# A nanobody against a CIP111-like protein

The surface this nanobody covered on its target, a CIP111-like protein from Pentapetalae, ran across several strands, a short helix and neighboring loops. It mixed hydrophobic side chains with charges of both signs. Every structure and binding effect here was predicted by computer, not measured at the bench.

Target sequence: MASRASVELHTLIYFRNQPIDTEARIVKIRSNGFIVFVPKYGIEGPVYLTTRAEKGSGEWRVDEQQQKIIKMDNNSLSYSVLQAVRIHMEVVERQPNRPKLQLTLIT

Starting nanobody: QVQLQESGGGLVEAGGSLRLSCLGSGLTSSDFRRGWFRQAPGKEREFVASIFESIGDTNYADSVKGRFTISRDNAKNTVYLQMSSLKPEDTAVYYCAGGRGEDLDVWGQGTQVTVSS

Computed backbone of the complex, before any changes:
Amino acid sequence: MASRASVELHTLIYFRNQPIDTEARIVKIRSNGFIVFVPKYGIEGPVYLTTRAEKGSGEWRVDEQQQKIIKMDNNSLSYSVLQAVRIHMEVVERQPNRPKLQLTLIT
Amino acid sequence: QVQLQESGGGLVEAGGSLRLSCLGSGLTSSDFRRGWFRQAPGKEREFVASIFESIGDTNYADSVKGRFTISRDNAKNTVYLQMSSLKPEDTAVYYCAGGRGEDLDVWGQGTQVTVSS
Repeated sequence: MASRASVELHTLIYFRNQPIDTEARIVKIRSNGFIVFVPKYGIEGPVYLTTRAEKGSGEWRVDEQQQKIIKMDNNSLSYSVLQAVRIHMEVVERQPNRPKLQLTLIT
Repeated sequence: QVQLQESGGGLVEAGGSLRLSCLGSGLTSSDFRRGWFRQAPGKEREFVASIFESIGDTNYADSVKGRFTISRDNAKNTVYLQMSSLKPEDTAVYYCAGGRGEDLDVWGQGTQVTVSS
């Protein structure tokens, strides 16, 4: 089985200039979003629901017992562990020579 | 590369209304978060409003809730900030910003809004 470094490099090469939308499942709730697993490619990664620039606004709360993240101003907007979501996968380079696979929630 | 261009700023009387526009170019999908920020002279830049375009999630600073509305027009790739019940303390340069991840890393040049008493 390939090492983690080898798998990460292979993933970046594969997705370079090939952004793709695909199905994923939420596997863990976090305070600022969640971790998803992408079965088609065997990839796990973070998805963010907030940015750091929104300090104290548009907050989400974590319900650990229900394993959900819920929008504080709109309780009908929530995401749960095991929920299927669609994500956009794209290689981005925010810092020079530091490409990363970015997973973004879509409809 | 994504570029953002603001428009619609100007001088308006207190109690008045103004609509700002943020035109995006170079966007390849609707999964781009955009927001408005403002900076008054001698003050730190502060968050005003944001929209997560993919899921339609909107957020507002407490100081503008009930007075400002953020929205988007997918056909024109434009995000709007409708400002109502304007106050002199809303006077600032308003910036549009956007990004896909944890940070907003694309910024416009800003548009001046001046609210006279």

Numbering runs sequentially along each chain, with no antibody scheme. Each design was compared with the parent sequence, meaning the best one so far.

## CDR3 and the target's charged patch

We begin with Asp103Gly, at a CDR3 aspartate that formed a salt bridge with target Arg52. Predicted binding was far weaker. No reliable binding pose emerged, perhaps because glycine both removed a polar side chain and loosened the loop.

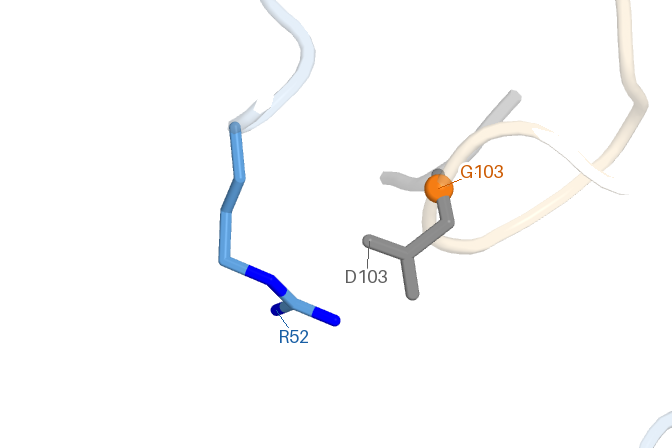
Asp103Gly overlaid on the parent's pose near target Arg52, with the old side chain gray, the new one orange and target residues blue. Throughout, dashed lines are the polar contacts of just the one model drawn; some don't hold up in repeat predictions, and the text doesn't count them.

Next door, Leu104Asn replaced a leucine resting against target Thr51. This design was predicted to bind much more weakly and could not be placed with confidence. A polar amide was probably a poor substitute for hydrophobic packing.

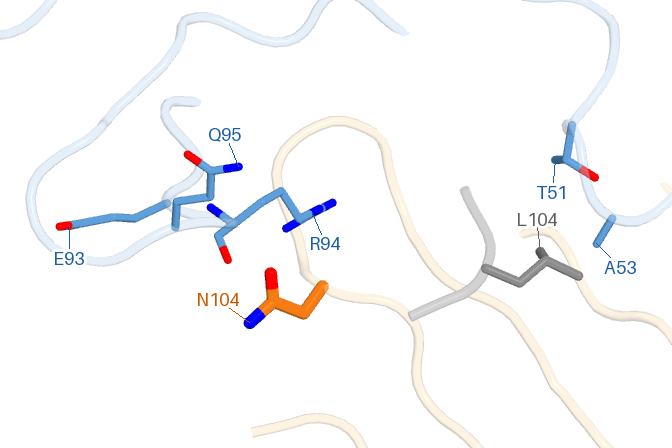
Leu104Asn overlaid on the parent's pose near target Thr51 and Ala53.

Another design paired Leu104Asn with Thr58Ile, at a CDR2 threonine that grazed target Lys71. Again predicted binding was far weaker, with an uncertain pose. Leu104Asn had done that alone, so we learned little about the isoleucine.

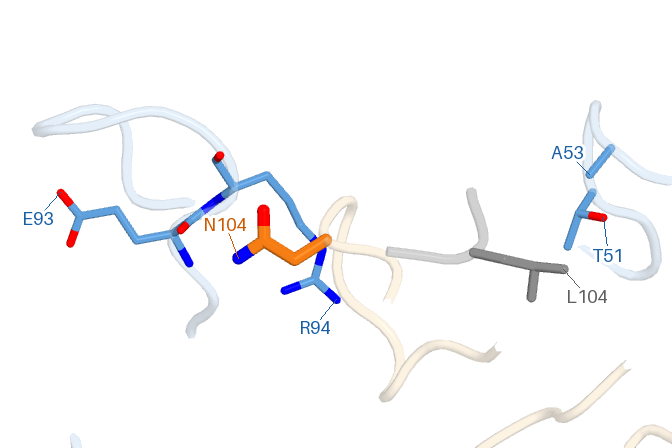
Leu104Asn overlaid on the parent's pose near target Thr51, Ala53 and Arg94.

Asp105Gly removed a side chain that lay against target Arg94 and formed a salt bridge with it. The prediction was for much weaker binding. No dependable pose remained, suggesting that the charge pair, or the loop shape it supported, mattered.

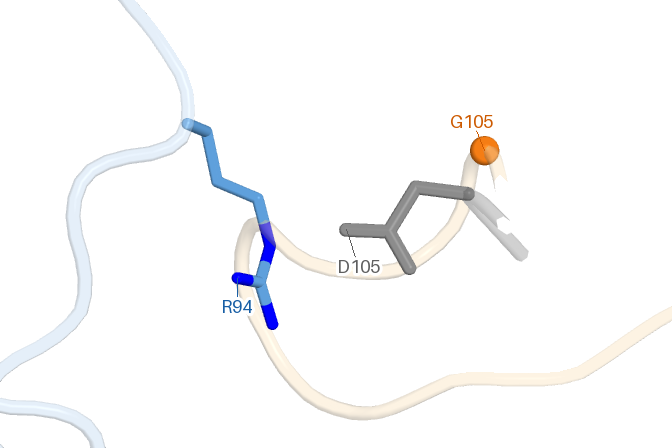
Asp105Gly overlaid on the parent's pose beside target Arg94.

## CDR1 and CDR2 across the strands

Asp31Leu and Ser54Trp came together. In CDR1, Asp31 had touched target His88, Thr104 and Ile106; in CDR2, Ser54 had touched Ile106 and hydrogen-bonded to the backbone of target Leu105. Predicted binding was stronger, and this became the parent sequence. Trp54 lay on His88 and Ile106, while Leu31 made no lasting contact. Binder Ser29 and Ser30 gained hydrogen bonds to target Glu90 and Gln102. A broad ring may have suited this patch better than a carboxylate, but this design could not separate the two substitutions.

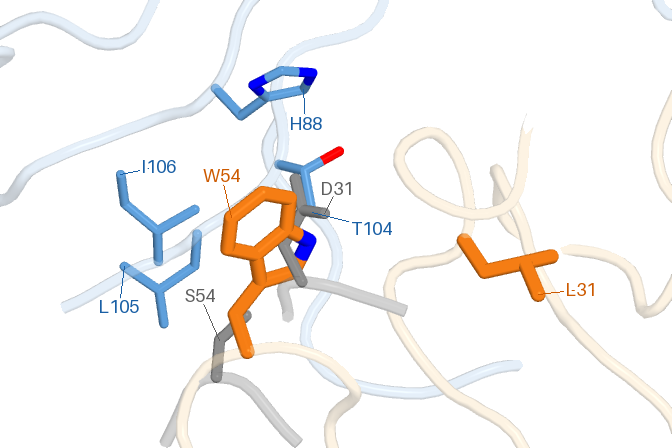
Ser54Trp and Asp31Leu near target His88, Thr104, Leu105 and Ile106.

Binder Phe32 now packed against target Tyr48, Leu49, Thr50, Thr51 and Thr104, and the next substitution was Phe32Leu. Computed binding became far weaker, with no trustworthy pose. Leucine, though hydrophobic, probably lacked the size and flat face to span those residues.

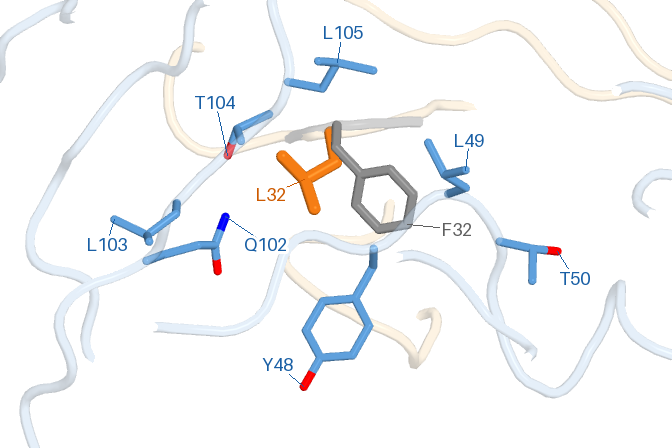
Phe32Leu overlaid on the parent's pose near target Tyr48, Leu49 and Thr104.

Thr58Tyr changed a binder residue that hydrogen-bonded to target Lys71 through the backbone. Binding was predicted to be much weaker, and the pose became uncertain. A backbone bond does not explain this, though the bulky ring may have disturbed CDR2.

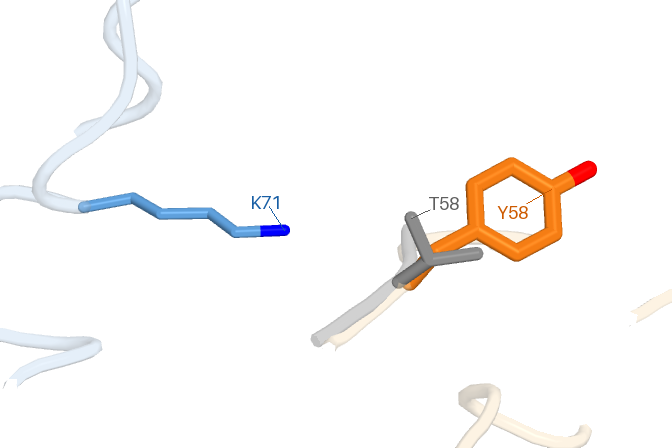
Thr58Tyr beside target Lys71.

Phe32Trp returned to the binder ring lying on the target's Tyr48–Thr51 stretch and Thr104. The design had stronger predicted binding and was carried forward. Tryptophan touched the same residues, presumably covering them more fully. Binder Arg33 lost a salt bridge to target Glu59, but binder Asp57 also ceased to crowd that like charge.

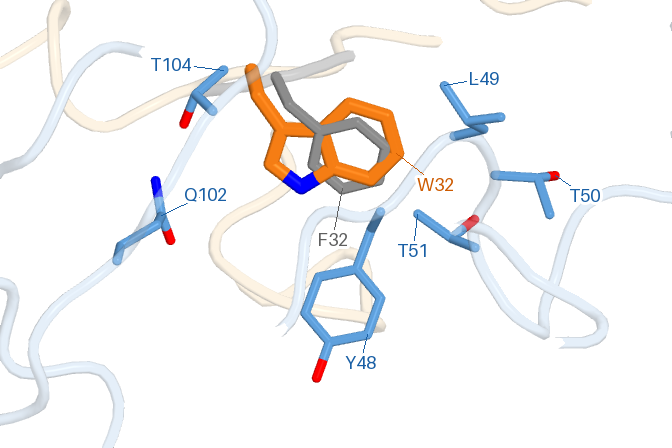
Phe32Trp against target Tyr48, Leu49, Thr50, Thr51 and Thr104.

With Asp57Ala, CDR2 gave up an aspartate that touched target Leu77 and formed a salt bridge with target Lys71. Predicted binding grew stronger, giving a new parent sequence. Alanine only brushed those residues, but binder Arg33 regained its bridge to target Glu59, and binder Asn59 hydrogen-bonded to target Ser57. The aspartate may have cost more in lost hydration or awkward positioning than its bridge repaid.

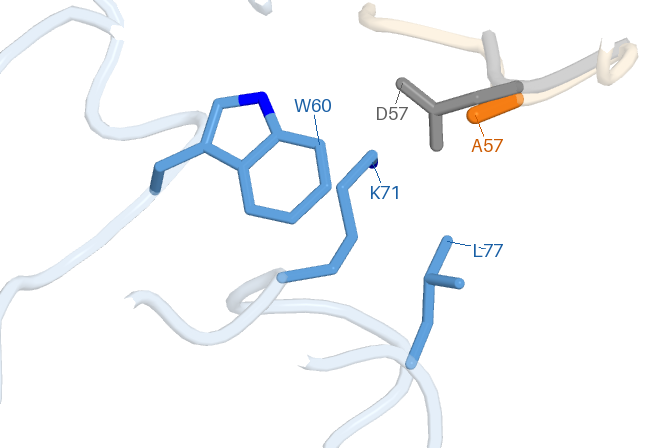
Asp57Ala near target Trp60, Lys71 and Leu77.

Trp54Ser put serine back in place of the binder ring covering target His88 and Ile106. Weaker binding was predicted. The hydrogen bond to target Leu105's backbone returned and binder Leu31 moved onto His88, but binder Trp32 lost its packing on target Tyr48, Leu49 and Thr50. This isolated Trp54's value, which may have included keeping CDR1 seated.

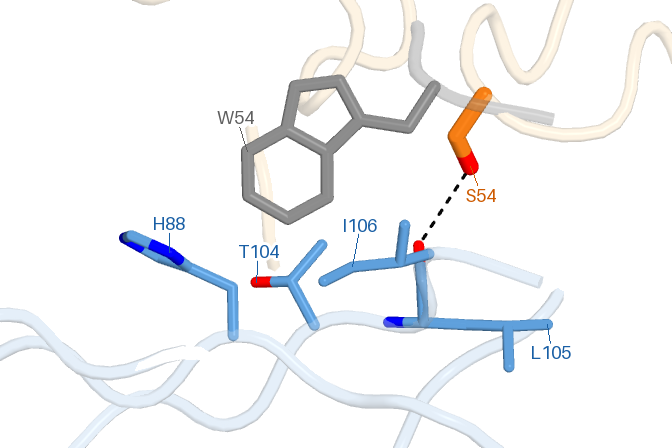
Trp54Ser near target His88, Thr104, Leu105 and Ile106.

Phe52His exchanged a CDR2 ring that rested on target Leu49. Predicted binding came out stronger, and the histidine stayed in the parent sequence. It packed against target Leu105 instead. A smaller, more polar ring may have fitted better, though the contacts offered no clear explanation.

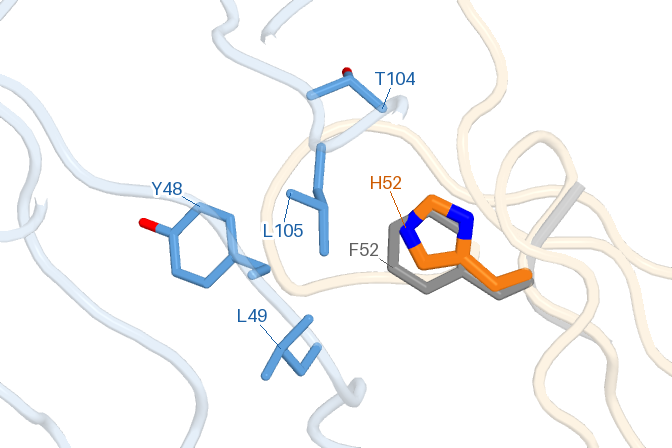
Phe52His near target Leu49, Thr104 and Leu105.

Thr58Ile was then tried alone, at the binder position with the backbone bond to target Lys71. Predicted binding was essentially unchanged, and threonine stayed. The bond persisted, although binder His52 lost touch with target Leu105. Isoleucine shares threonine's compact, branched shape, which may be why it was tolerated where tyrosine was not.

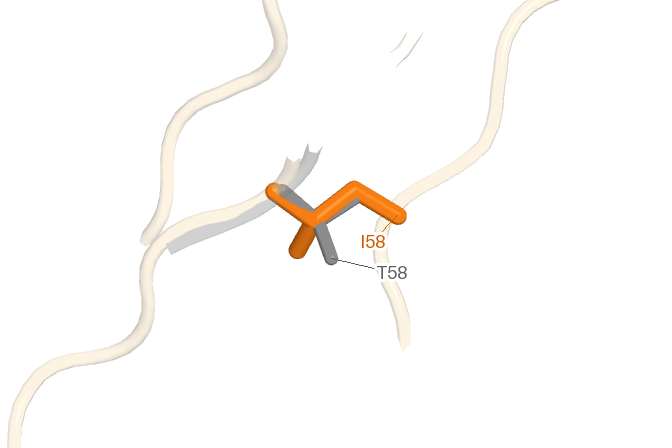
Thr58Ile, with no target residue close enough to be drawn.

## Charged and aromatic contacts across the loops

Asp103Arg and Asp105Arg together reversed two CDR3 charges. Both aspartates had formed salt bridges with target Arg94, and Asp103 also with target Arg52. The pair made predicted binding far weaker, leaving no credible pose. Repulsion between arginines was the likely cause, though neither substitution's share was clear.

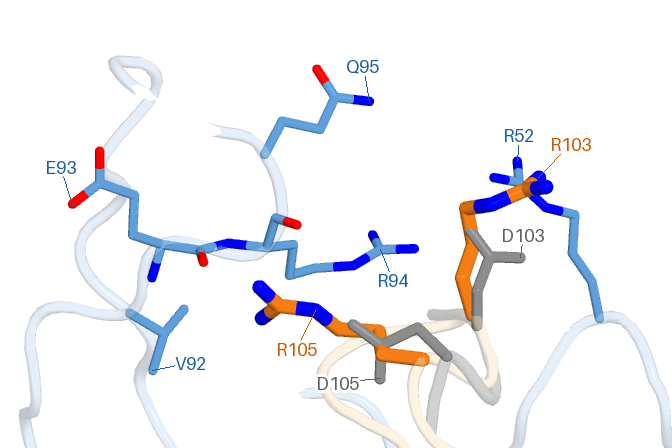
Asp103Arg and Asp105Arg overlaid on the parent's pose near target Arg52 and Arg94.

In CDR1, Trp32Ser replaced the ring spanning target Tyr48 through Thr51 and Thr104. Modelled binding was much weaker. Serine reached only Thr104, and binder Trp54 lost contact with target His88. As with leucine, a large aromatic surface seemed to be what was missing.

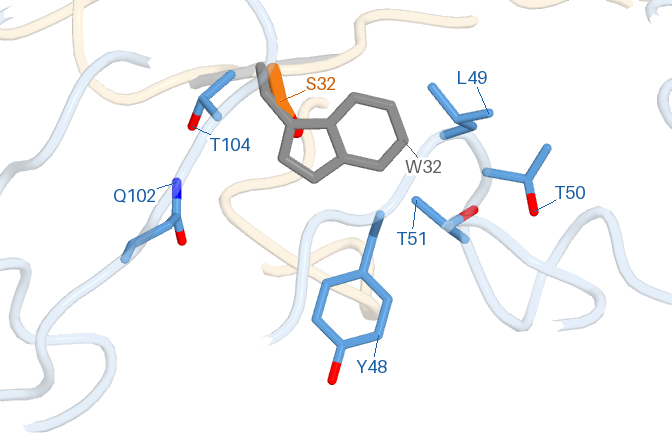
Trp32Ser near target Tyr48, Leu49, Thr50, Thr51 and Thr104.

The next design combined Ser29Pro with Asp103Arg. The serine had hydrogen-bonded to target Glu90, and the aspartate had paired with target Arg52 and Arg94. Predicted binding was weaker. Proline packed on target Val92, while the new arginine sat near Arg94's positive charge. The lost bonds or the repulsion could each have contributed.

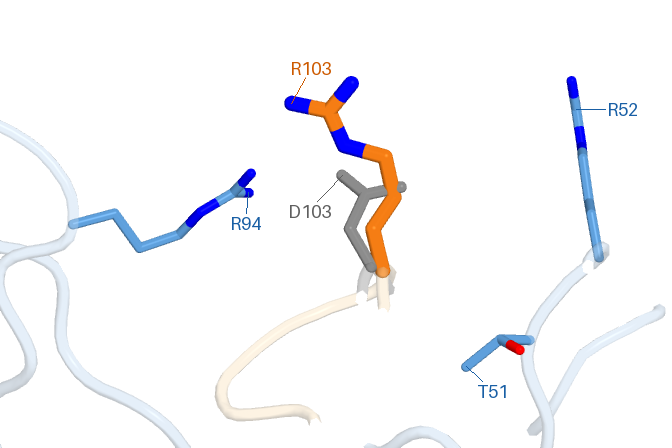
Asp103Arg near target Thr51, Arg52 and Arg94.

His52Ile changed the CDR2 residue lying against target Leu105. Here the computed binding was far weaker. Isoleucine scarcely reached target Leu49 and Trp60, and binder Ser29 and Ser30 lost their hydrogen bonds to target Glu90 and Gln102. Since phenylalanine and histidine both did better, the site seemed to prefer a flat ring.

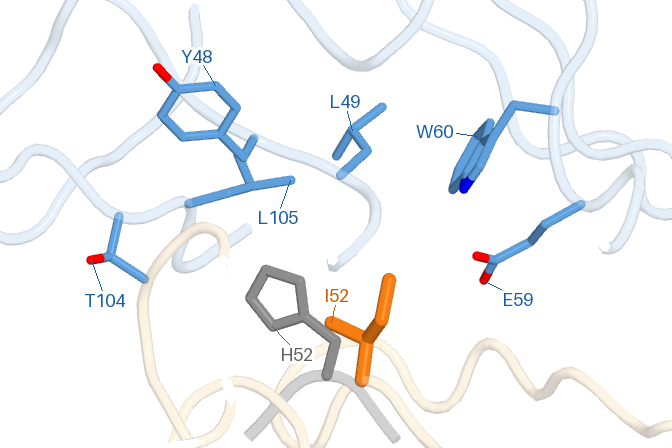
His52Ile near target Leu49, Trp60 and Leu105.

## CDR3 beside target Arg94

Asp103Ser took the charge from the binder residue bridging target Arg52 and Arg94. Predicted binding stayed about the same, and the aspartate was kept. Serine hydrogen-bonded to Arg94, suggesting that a small polar group could suffice. Glycine had offered no such group, though it was tried in an earlier parent sequence.

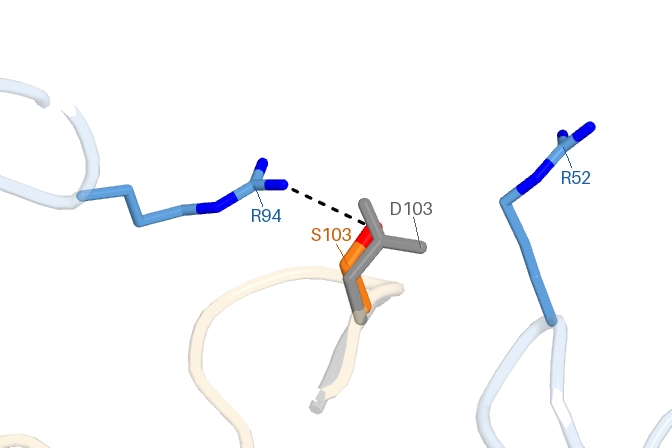
Asp103Ser near target Arg52 and Arg94.

Gly101Ala added a methyl group to a CDR3 residue with a backbone hydrogen bond to target Gln102. There was no clear change in predicted binding, so glycine remained. Alanine kept the bond and touched target Tyr48, to which binder Glu102 gained a hydrogen bond. There was apparently room for the methyl, but little reward.

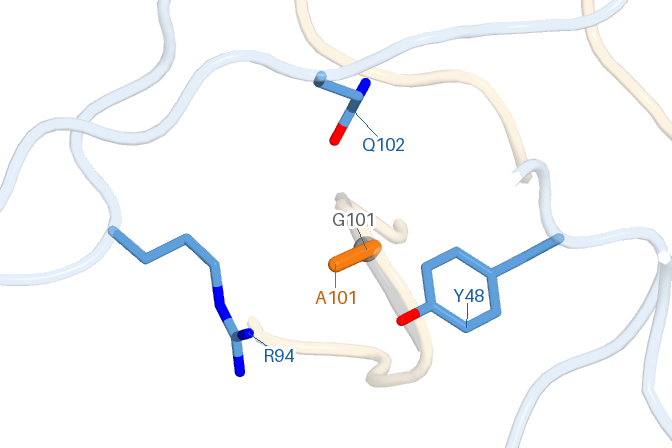
Gly101Ala near target Tyr48, Arg94 and Gln102.

Arg100Ser shortened a binder side chain packed against target Arg94. Predicted binding held roughly level, and the parent sequence stood. Serine made only glancing contacts and binder Asp103 lost its bridge to Arg94, but binder Ser30 and Val106 gained contacts with that arginine, perhaps compensating.

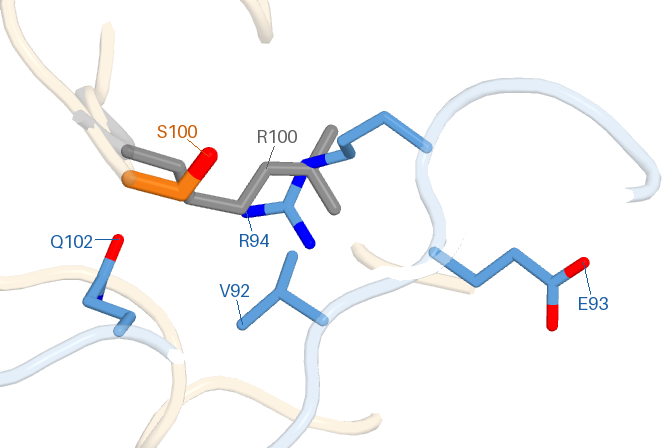
Arg100Ser near target Val92, Arg94 and Gln102.

## The interface as a whole

The best design carried Asp31Leu, Phe32Trp, Phe52His, Ser54Trp and Asp57Ala. It had a confidently modelled interface and far stronger predicted binding than the starting nanobody.

Final nanobody: QVQLQESGGGLVEAGGSLRLSCLGSGLTSSLWRRGWFRQAPGKEREFVASIHEWIGATNYADSVKGRFTISRDNAKNTVYLQMSSLKPEDTAVYYCAGGRGEDLDVWGQGTQVTVSS

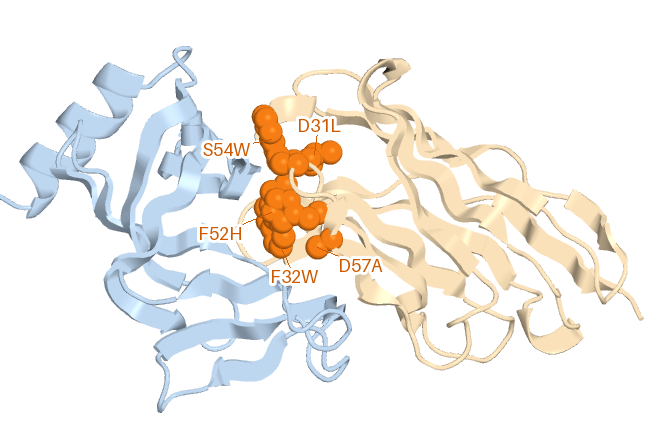
The final complex, with the target pale blue, the binder pale orange and side chains that differ from the start shown as orange spheres.

So what did this target want? The predictions favored rings at three binder positions: tryptophan at 32, over target Tyr48–Thr51 and Thr104; tryptophan at 54, over target His88 and Ile106; and histidine at 52, beside target Leu105. At binder position 57, alanine was preferred to aspartate despite the lost salt bridge.

In CDR3, the predictions favored hydrophobic Leu104 against target Thr51 and Ala53, Asp105 facing target Arg94, and aspartate or serine at 103. Binder Glu102 also paired with target Arg52, but was never varied.

The choices to avoid, by these predictions, were nonaromatic residues at binder positions 32 and 52, serine at 54, tyrosine at 58, asparagine at 104, glycine at 103 or 105, and probably new positive charges facing the target's arginines.